# Side-chain swaps in a minibinder against a TauD/TfdA-like protein

The starting design is a 68-residue minibinder that rests its β-strands against a largely loop-built surface of a TauD/TfdA-like domain-containing protein from Bacteroidota.

Target: MKDATLYSTLSWQDQLSNQGYCYLPNQTDAQLDEILNVLGQVIQETDVIADAKSPNLVTSDQALDFHTDNHLARYIVWYCQQPAPKGGMSLLCDAELVYAQLNEEEKNLLSKIHVYEHKVFPENRNSNPIVRETGGQRKFYYSFWLARKKYREMPVFKHWCNLIKATPAIKIHLKQHDTLVIDNHRMFHGRTAIEGNRFLKRYWLSLNAE

Starting design: METIFEDDDFLVTKEVDDDGEELIHVFFKKDGKIVGGESIVLSLAPATFKSKDTTVEIDKVSVRIIKN

Structure prediction before any mutation:
């Protein structure tokens, strides 16, 4: 991203729509609730806790490669309760920028590559294609550790993974009560390794069923 | 899909895909309800999940359950 202030005069909703994410510093609990209500239905709320002194974690404190979460979540919101004293930088990669680097044949092949779904809900599919277009909207789904064996050796898949690594990441350091919203069908997210304790609340949101 | 472990904190299941690879699902529980989960193709491990009482360790060949 050339300049974070490029979209700074737009509403947070317009920022989300234009760039796939928005960073909202220092939100109160009430402001967070308003953001969640505008985005849709909370389908999951999770405490994301890292504790370098005690392994009482649901997830590790290691760096986390770029991925998307469960495909039923249109939006992900993180609300920082306790920032890491060191590390734990949020990383974003705009999948549209990666995709634009592929030629048309590569784009076609990529749409036929499936990645296993993070099964959480009964309605989850077994797998999703890395990219698909539905109703004129392009949606991405990617996680390296869910890549199927038959696709991992394809040159287009290797190229895709290399392009993700090569595409400049957006880096966001969350401070206490900062809120990060992403479009989970567009933005890949990851993090740097965490040193010390960190506590985020994570929300998955689907669009309202109306 | 096969349940390989369950306690108050985790439900761990396994399925074998048509490529012969094992797909491990680790569901997180709170107050008897599934509140989250992660999945991993076993050969692409490692992954570790911890609660106060239980650790689920996944390496490229196995899933290990460790109780306090």
């Amino acid at each position: 991203m050339k300049d974070a202030t490029l979209y700074s005069t737009l509403s947070w909703q317009d920022q989300l729509s234009n760039q796939g994410y928005c960073y909202l510093p220092n939100q109160t609990d009430a402001q967070l609730d308003e953001i969640l209500n505008v985005l849709g239905q909370v389908i999951q709320e999770t405490d994301v806790i890292a504790d370098a002194k005690s392994p009482n974690l649901v997830t590790s404190d290691q760096a986390l490669d770029f991925h998307t979460d469960n495909h039923l979540a249109r939006y992900i919101v993180w609300y920082c309760q306790q920032p890491a004293p060191k590390g734990g930088m949020s990383l974003l990669c705009d999948a549209e920028l990666v995709y634009a680097q592929l030629n048309e044949e590569e784009k076609n092949l990529l749409s036929k590559i499936h990645v296993y779904e993070h099964k959480v809900f009964p309605e989850n599919r077994n797998s999703n294609p890395i990219v698909r277009e539905t109703g004129g909207q392009r949606k991405f789904y990617y996680s390296f550790w869910l890549a199927r064996k038959k696709y991992r050796e394809m040159p287009v898949f290797k190229h895709w993974c290399n392009l993700i690594k090569a595409t400049p990441a957006i880096k966001i350091h969350l401070k206490q009560h900062d809120t990060l919203v992403i479009d989970n069908h567009r933005m890949f997210h990851g993090r740097t390794a965490i040193e010390g304790n960190r506590f985020l609340k994570r929300y998955w949101l689907s669009l309202n069923a109306e | 899909m096969e349940t390989i472990f369950e306690d108050d904190d985790f439900l761990v299941t396994k399925e074998v895909d048509d490529d012969g690879e094992e797909l491990i699902h680790v569901f997180f529980k709170k107050d008897g309800k599934i509140v989250g989960g992660e999945s991993i193709v076993l050969s692409l491990a490692p992954a570790t999940f911890k609660s106060k009482d239980t650790t689920v360790e996944i390496d490229k060949v196995s899933v290990r359950i460790i109780k306090n």

At the center, binder V41 on strand 4 forms a backbone hydrogen bond with target W145, and binder I40 and L44 lie against the same tryptophan. To one side, binder D18 and D19 form salt bridges with target R148, as binder E21 does with target R152. Strand 3 meets target Y116, K119 and V58, and strand 5 pairs with the backbone of target L57. All structures are predicted, and every binding outcome is computed from them rather than measured. Each mutant is compared with the parent, the best design so far.

## Strand 4, its adjoining loop and strand 2

The V35I substitution is predicted to be neutral with respect to affinity, and the parent stays. Binder V35 hydrogen-bonds to target Q44 through its backbone, whereas I35 only grazes that residue. The extra methyl group appears to find nothing useful to cover.

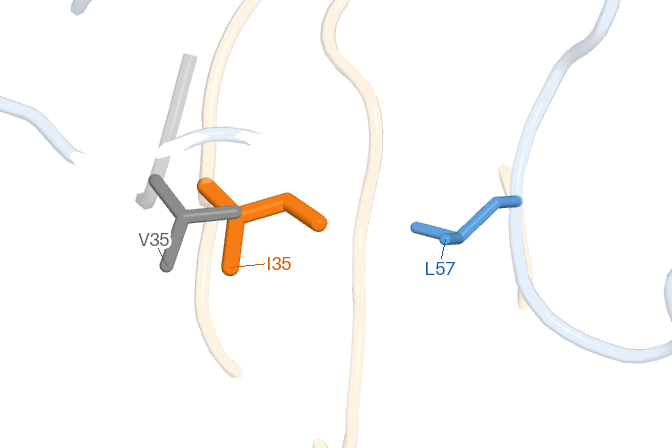
V35I near target L57, with the old side chain in gray, the new one in orange and the target in blue. These views use one predicted model apiece and draw its polar contacts as dashes; the description keeps to bonds found in a majority of the models.

With L44W, the binder's modelled hold on the target is looser, and the swap is dropped. Binder L44, in the loop after strand 4, nestles among target F144, W145 and R152. The mutant cannot be placed reliably, so its contacts are unknown, but an indole may be too bulky for this site.

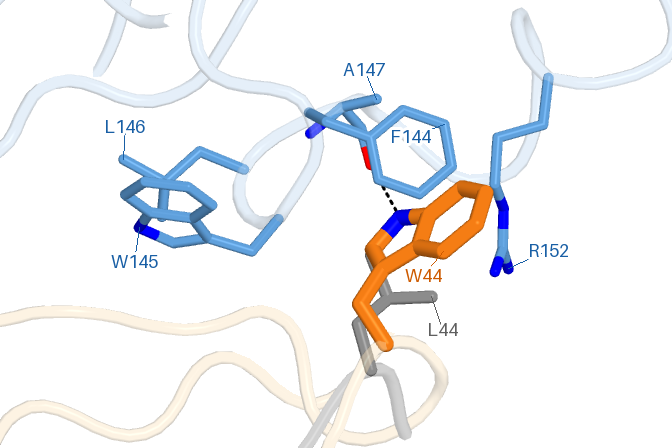
L44W with target F144, W145, L146, A147 and R152.

The predicted effect of K14Y on binding is neutral, leaving the parent unchanged. Neither side chain at this strand 2 position keeps a steady contact with the target. Elsewhere, changes seem to offset one another: binder D19 gains a salt bridge to target K150, for example, while binder D18 loses its bridge to target R148.

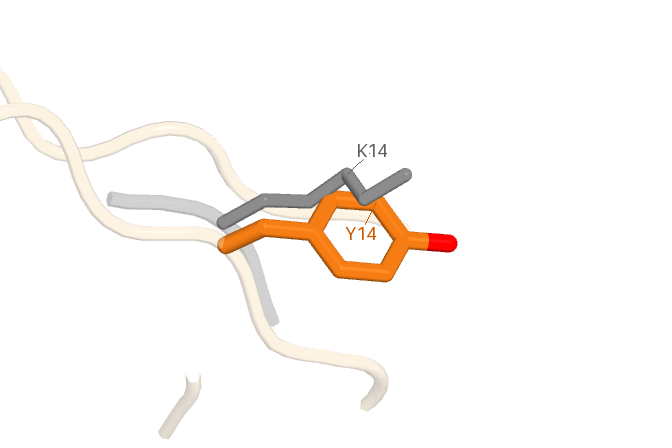
K14Y, with no target residue close enough to be drawn.

The computed binding call for G37N/L44K is a loss, and neither swap is kept. In the parent, binder G37 just reaches target V120, while the mutant has no dependable placement. Asparagine may crowd strand 4, or lysine may sit poorly beside the target's aromatic rings and positive R152; the two effects cannot be separated.

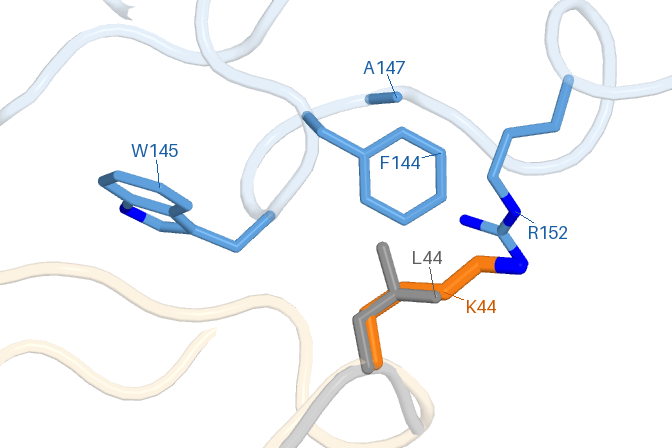
L44K laid onto the parent's pose, with target F144, W145, A147 and R152.

E38F/I40L is expected to strengthen the complex, and this mutant becomes the parent. Binder E38 only skims target H118 and W145, whereas F38 lies against target L64 and W145. Binder L40 retains the W145 contact of I40, and binder K50 adds a backbone hydrogen bond to target T59. A phenyl ring plausibly suits this nonpolar patch better than a carboxylate, although neither swap is tested alone.

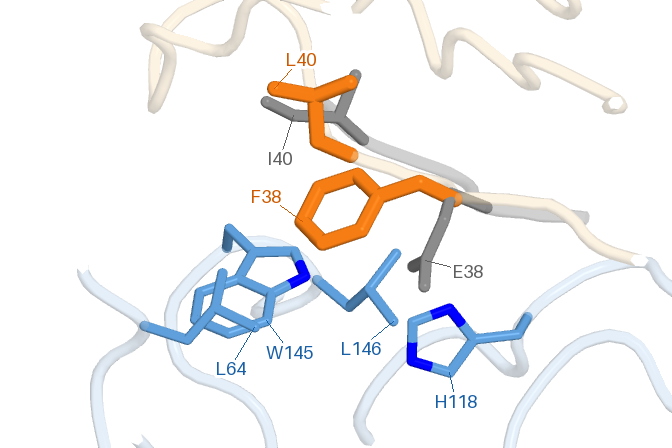
E38F/I40L with target L64, H118, W145 and L146.

## Around target V120 and W145

For binding to the target, F27W is predicted to be harmful, so F27 stays. On strand 3, the larger ring keeps the contact with target K119 and adds V120. However, binder K50 loses its backbone bond to target T59, and binder F10 shifts from target V58 to L57. Making room for tryptophan may disturb the fit elsewhere.

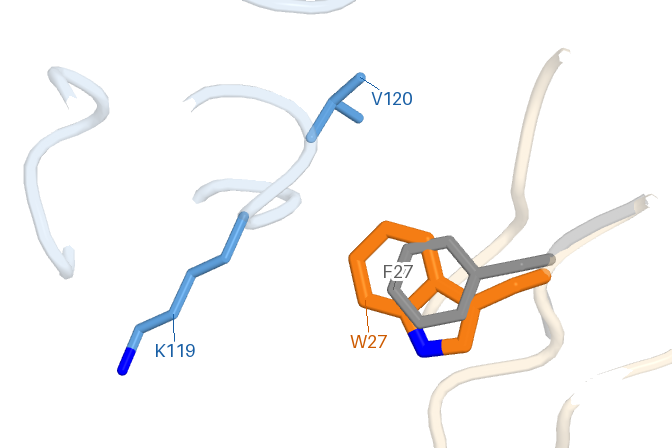
F27W with target K119 and V120.

The G36S substitution enhances predicted affinity and is carried forward. Binder G36, on strand 4, lightly touches target Q44 and T46, and serine extends this faint contact to V120 and R202. Elsewhere, binder E15 gains a salt bridge to target K119 and binder F27 reaches target V120, although the bond from binder K50 to target T59 is lost. The local contacts explain little; serine may steady the strand better than flexible glycine.

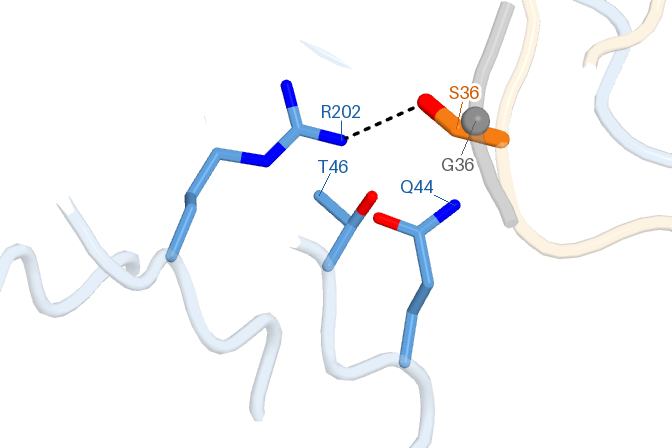
G36S with target Q44, T46 and R202.

With A45K, the modelled hold is tighter, and the swap joins the parent. Binder A45, in the loop after strand 4, makes no lasting target contact, while K45 rests against target W145. Binder F38 also gains contact with target H118. Lysine's long aliphatic stem probably covers a part of the indole that alanine cannot reach.

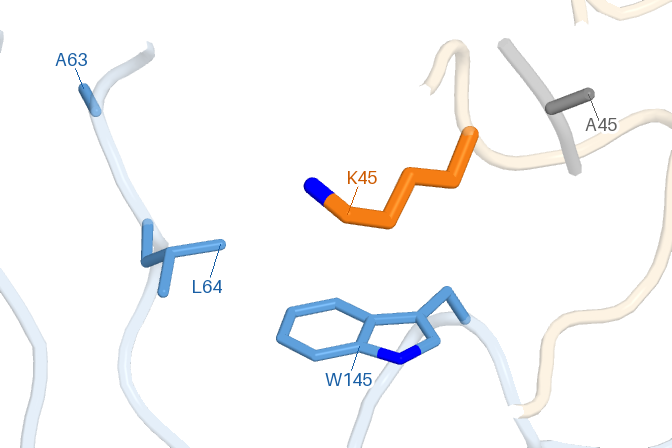
A45K with target A63, L64 and W145.

## The charged edge and other contact sites

The predicted effect of E21K/F38M on binding is strongly detrimental, and the parent stands. Binder E21, on strand 3, forms a salt bridge with target R152 and a hydrogen bond to the backbone of target K149, while binder F38 contacts target H118 and W145. No reliable arrangement emerges for the mutant. Repulsion between lysine and this basic patch is a likely cause, but losing the phenyl ring may contribute.

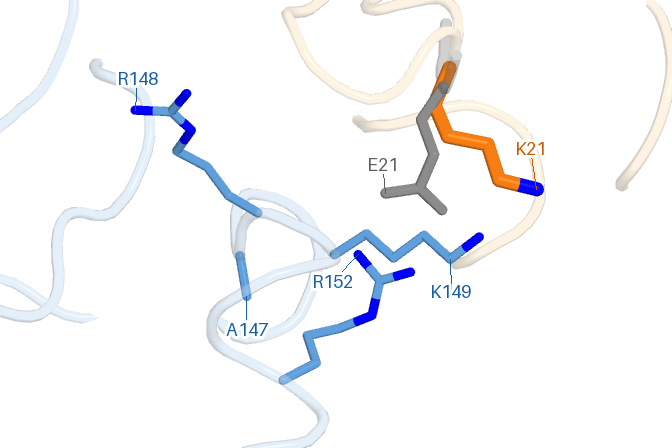
E21K with target A147, R148, K149 and R152.

The computed binding call for D18E/K52N is a gain, and both loop swaps are kept. Binder E18 preserves the salt bridge to target R148. Binder N52 preserves the backbone bond to target P55 but gives up lysine's packing against it. Meanwhile, binder F10 and S51 gain contact with target L57, and binder F49 with target T59. Strand 5 may be better seated, though neither swap can be credited individually.

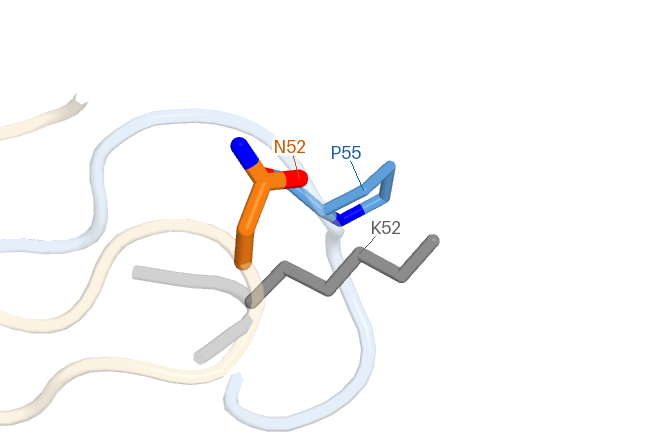
K52N with target P55.

E18V/E21L is expected to weaken the complex greatly and is discarded. The binder loses its salt bridges from these positions to target R148 and R152, along with the hydrogen bond to target K149. Binder V18 scarcely reaches R148, and L21 merely leans on K149. Binder K50 also loses its backbone bond to target V58. Nonpolar contact appears to be a poor replacement for charge pairing here.

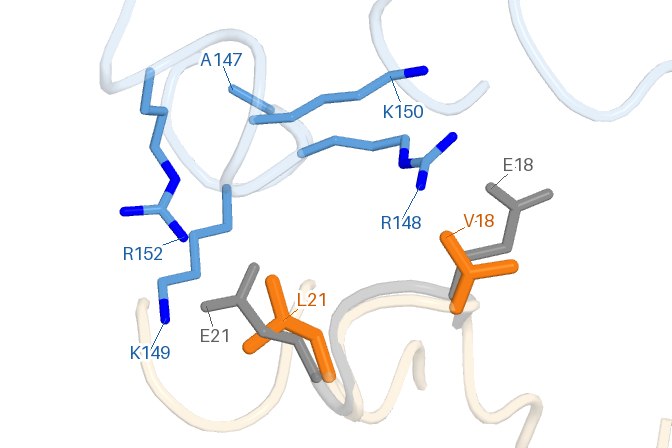
E18V/E21L with target A147, R148, K149, K150 and R152.

## Strands 4 and 5

For binding to the target, F38Y/F49M is predicted to be very harmful, and the parent is retained. Binder Y38 loses target H118 and only brushes W145. On strand 5, M49 trades the contact with target T59 for a glancing one with V58. Hydrogen bonds from binder S36 to target Q44 and from binder G37 to target H118 also disappear. The added hydroxyl may displace strand 4, but either swap could be responsible.

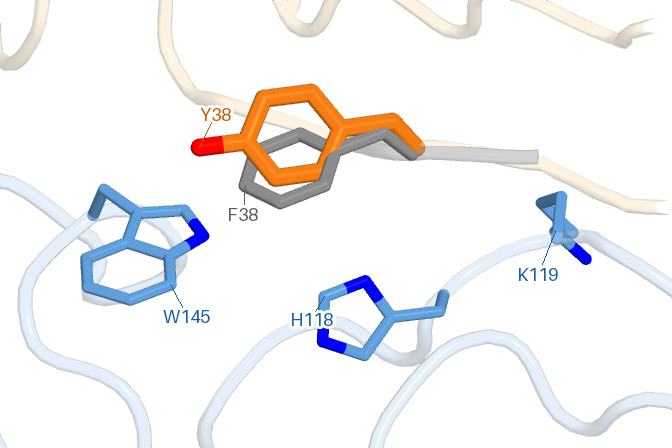
F38Y with target H118, K119 and W145.

The F38M/F49Y substitutions sharply reduce predicted affinity and are not kept. Binder M38 still contacts target H118 and W145, whereas Y49 only skirts target L57, V58 and T59. The backbone bond from binder K50 to target V58 is lost, as is the contact of binder S39 with target H118. This suggests a disturbed strand 5, without clearing methionine of a role.

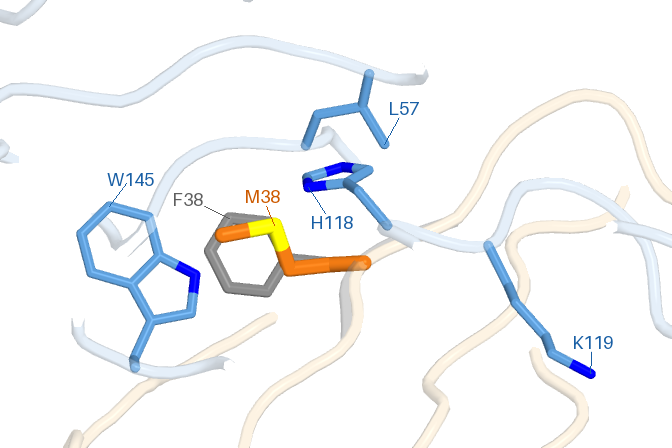
F38M with target L57, H118, K119 and W145.

With F38L, the modelled hold is looser, so F38 remains. Leucine loses target W145 and makes only marginal contact with H118 and K119. Binder F27 and I34 also lose target F121. This swap isolates position 38 and suggests that hydrophobicity alone is insufficient: the reach and flat face of the ring probably matter.

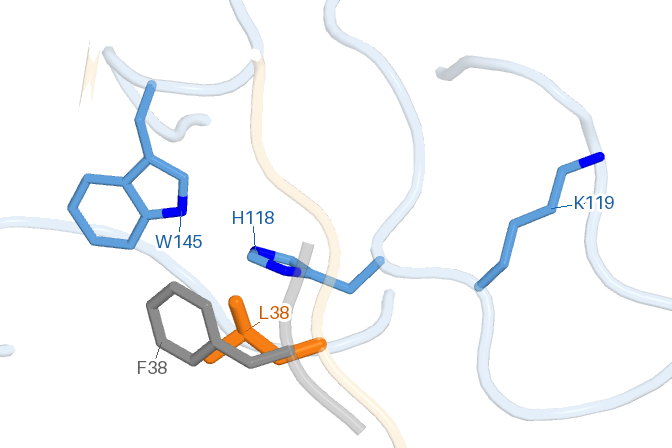
F38L with target H118, K119 and W145.

The predicted effect of S36D on binding is strongly detrimental, and serine stays. Binder D36 keeps the parent's hydrogen bond to target Q44 and even adds a salt bridge to target R202, while binder D19 and S39 lose contact with target K149 and H118, respectively. These contacts do not explain so large a loss. One possibility is that stripping water from the carboxylate costs more than the bridge returns.

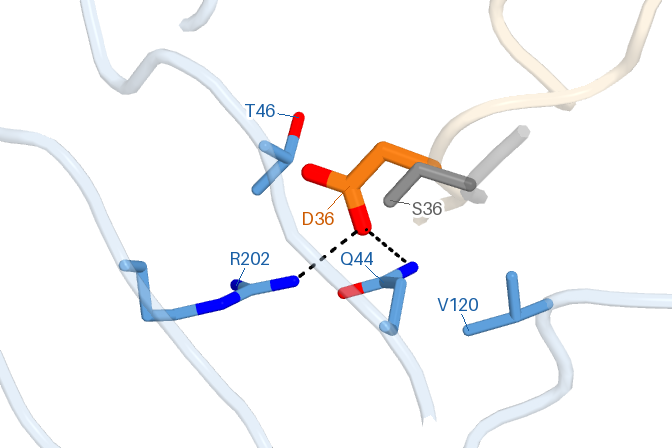
S36D with target Q44, T46, V120 and R202.

## The whole interface

The best design carries D18E/G36S/E38F/I40L/A45K/K52N. It is predicted to bind far better than the starting design, and its interface is modelled with confidence.

Final design: METIFEDDDFLVTKEVDEDGEELIHVFFKKDGKIVSGFSLVLSLKPATFKSNDTTVEIDKVSVRIIKN

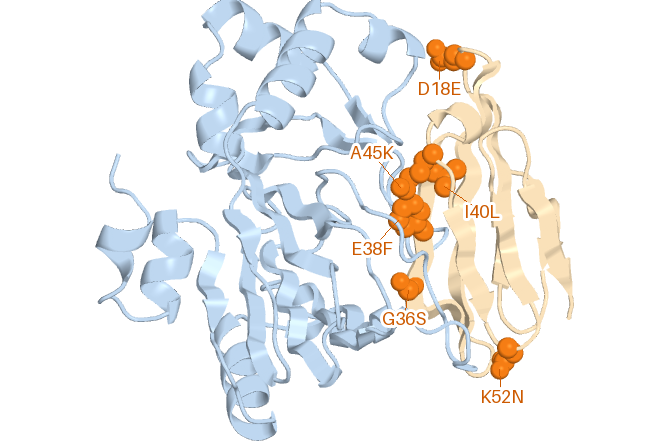
The final complex, with the target in pale blue, the binder in pale orange and side chains that differ from the start as orange spheres.

The predictions favor a binder that surrounds target W145 with nonpolar surface: phenylalanine at binder position 38, aliphatic side chains at 40, 41 and 44, and lysine at 45. They also favor acidic residues at binder positions 18, 19 and 21, facing target R148 and R152, and a small, neutral serine at 36 beside target Q44. Binder F27 covers target K119 through P122, while strand 5 and the loop after it, bearing F49 and N52, pair with the backbone of target P55, V58 and S60.

The single swaps to avoid are tryptophan at binder position 27 or 44, leucine at 38 and aspartate at 36. Paired swaps argue, less directly, against removing the acids at 18 and 21, placing methionine or tyrosine at 38 and 49, or combining N37 with K44. An added contact or salt bridge is no guarantee of a predicted gain when the fit suffers elsewhere.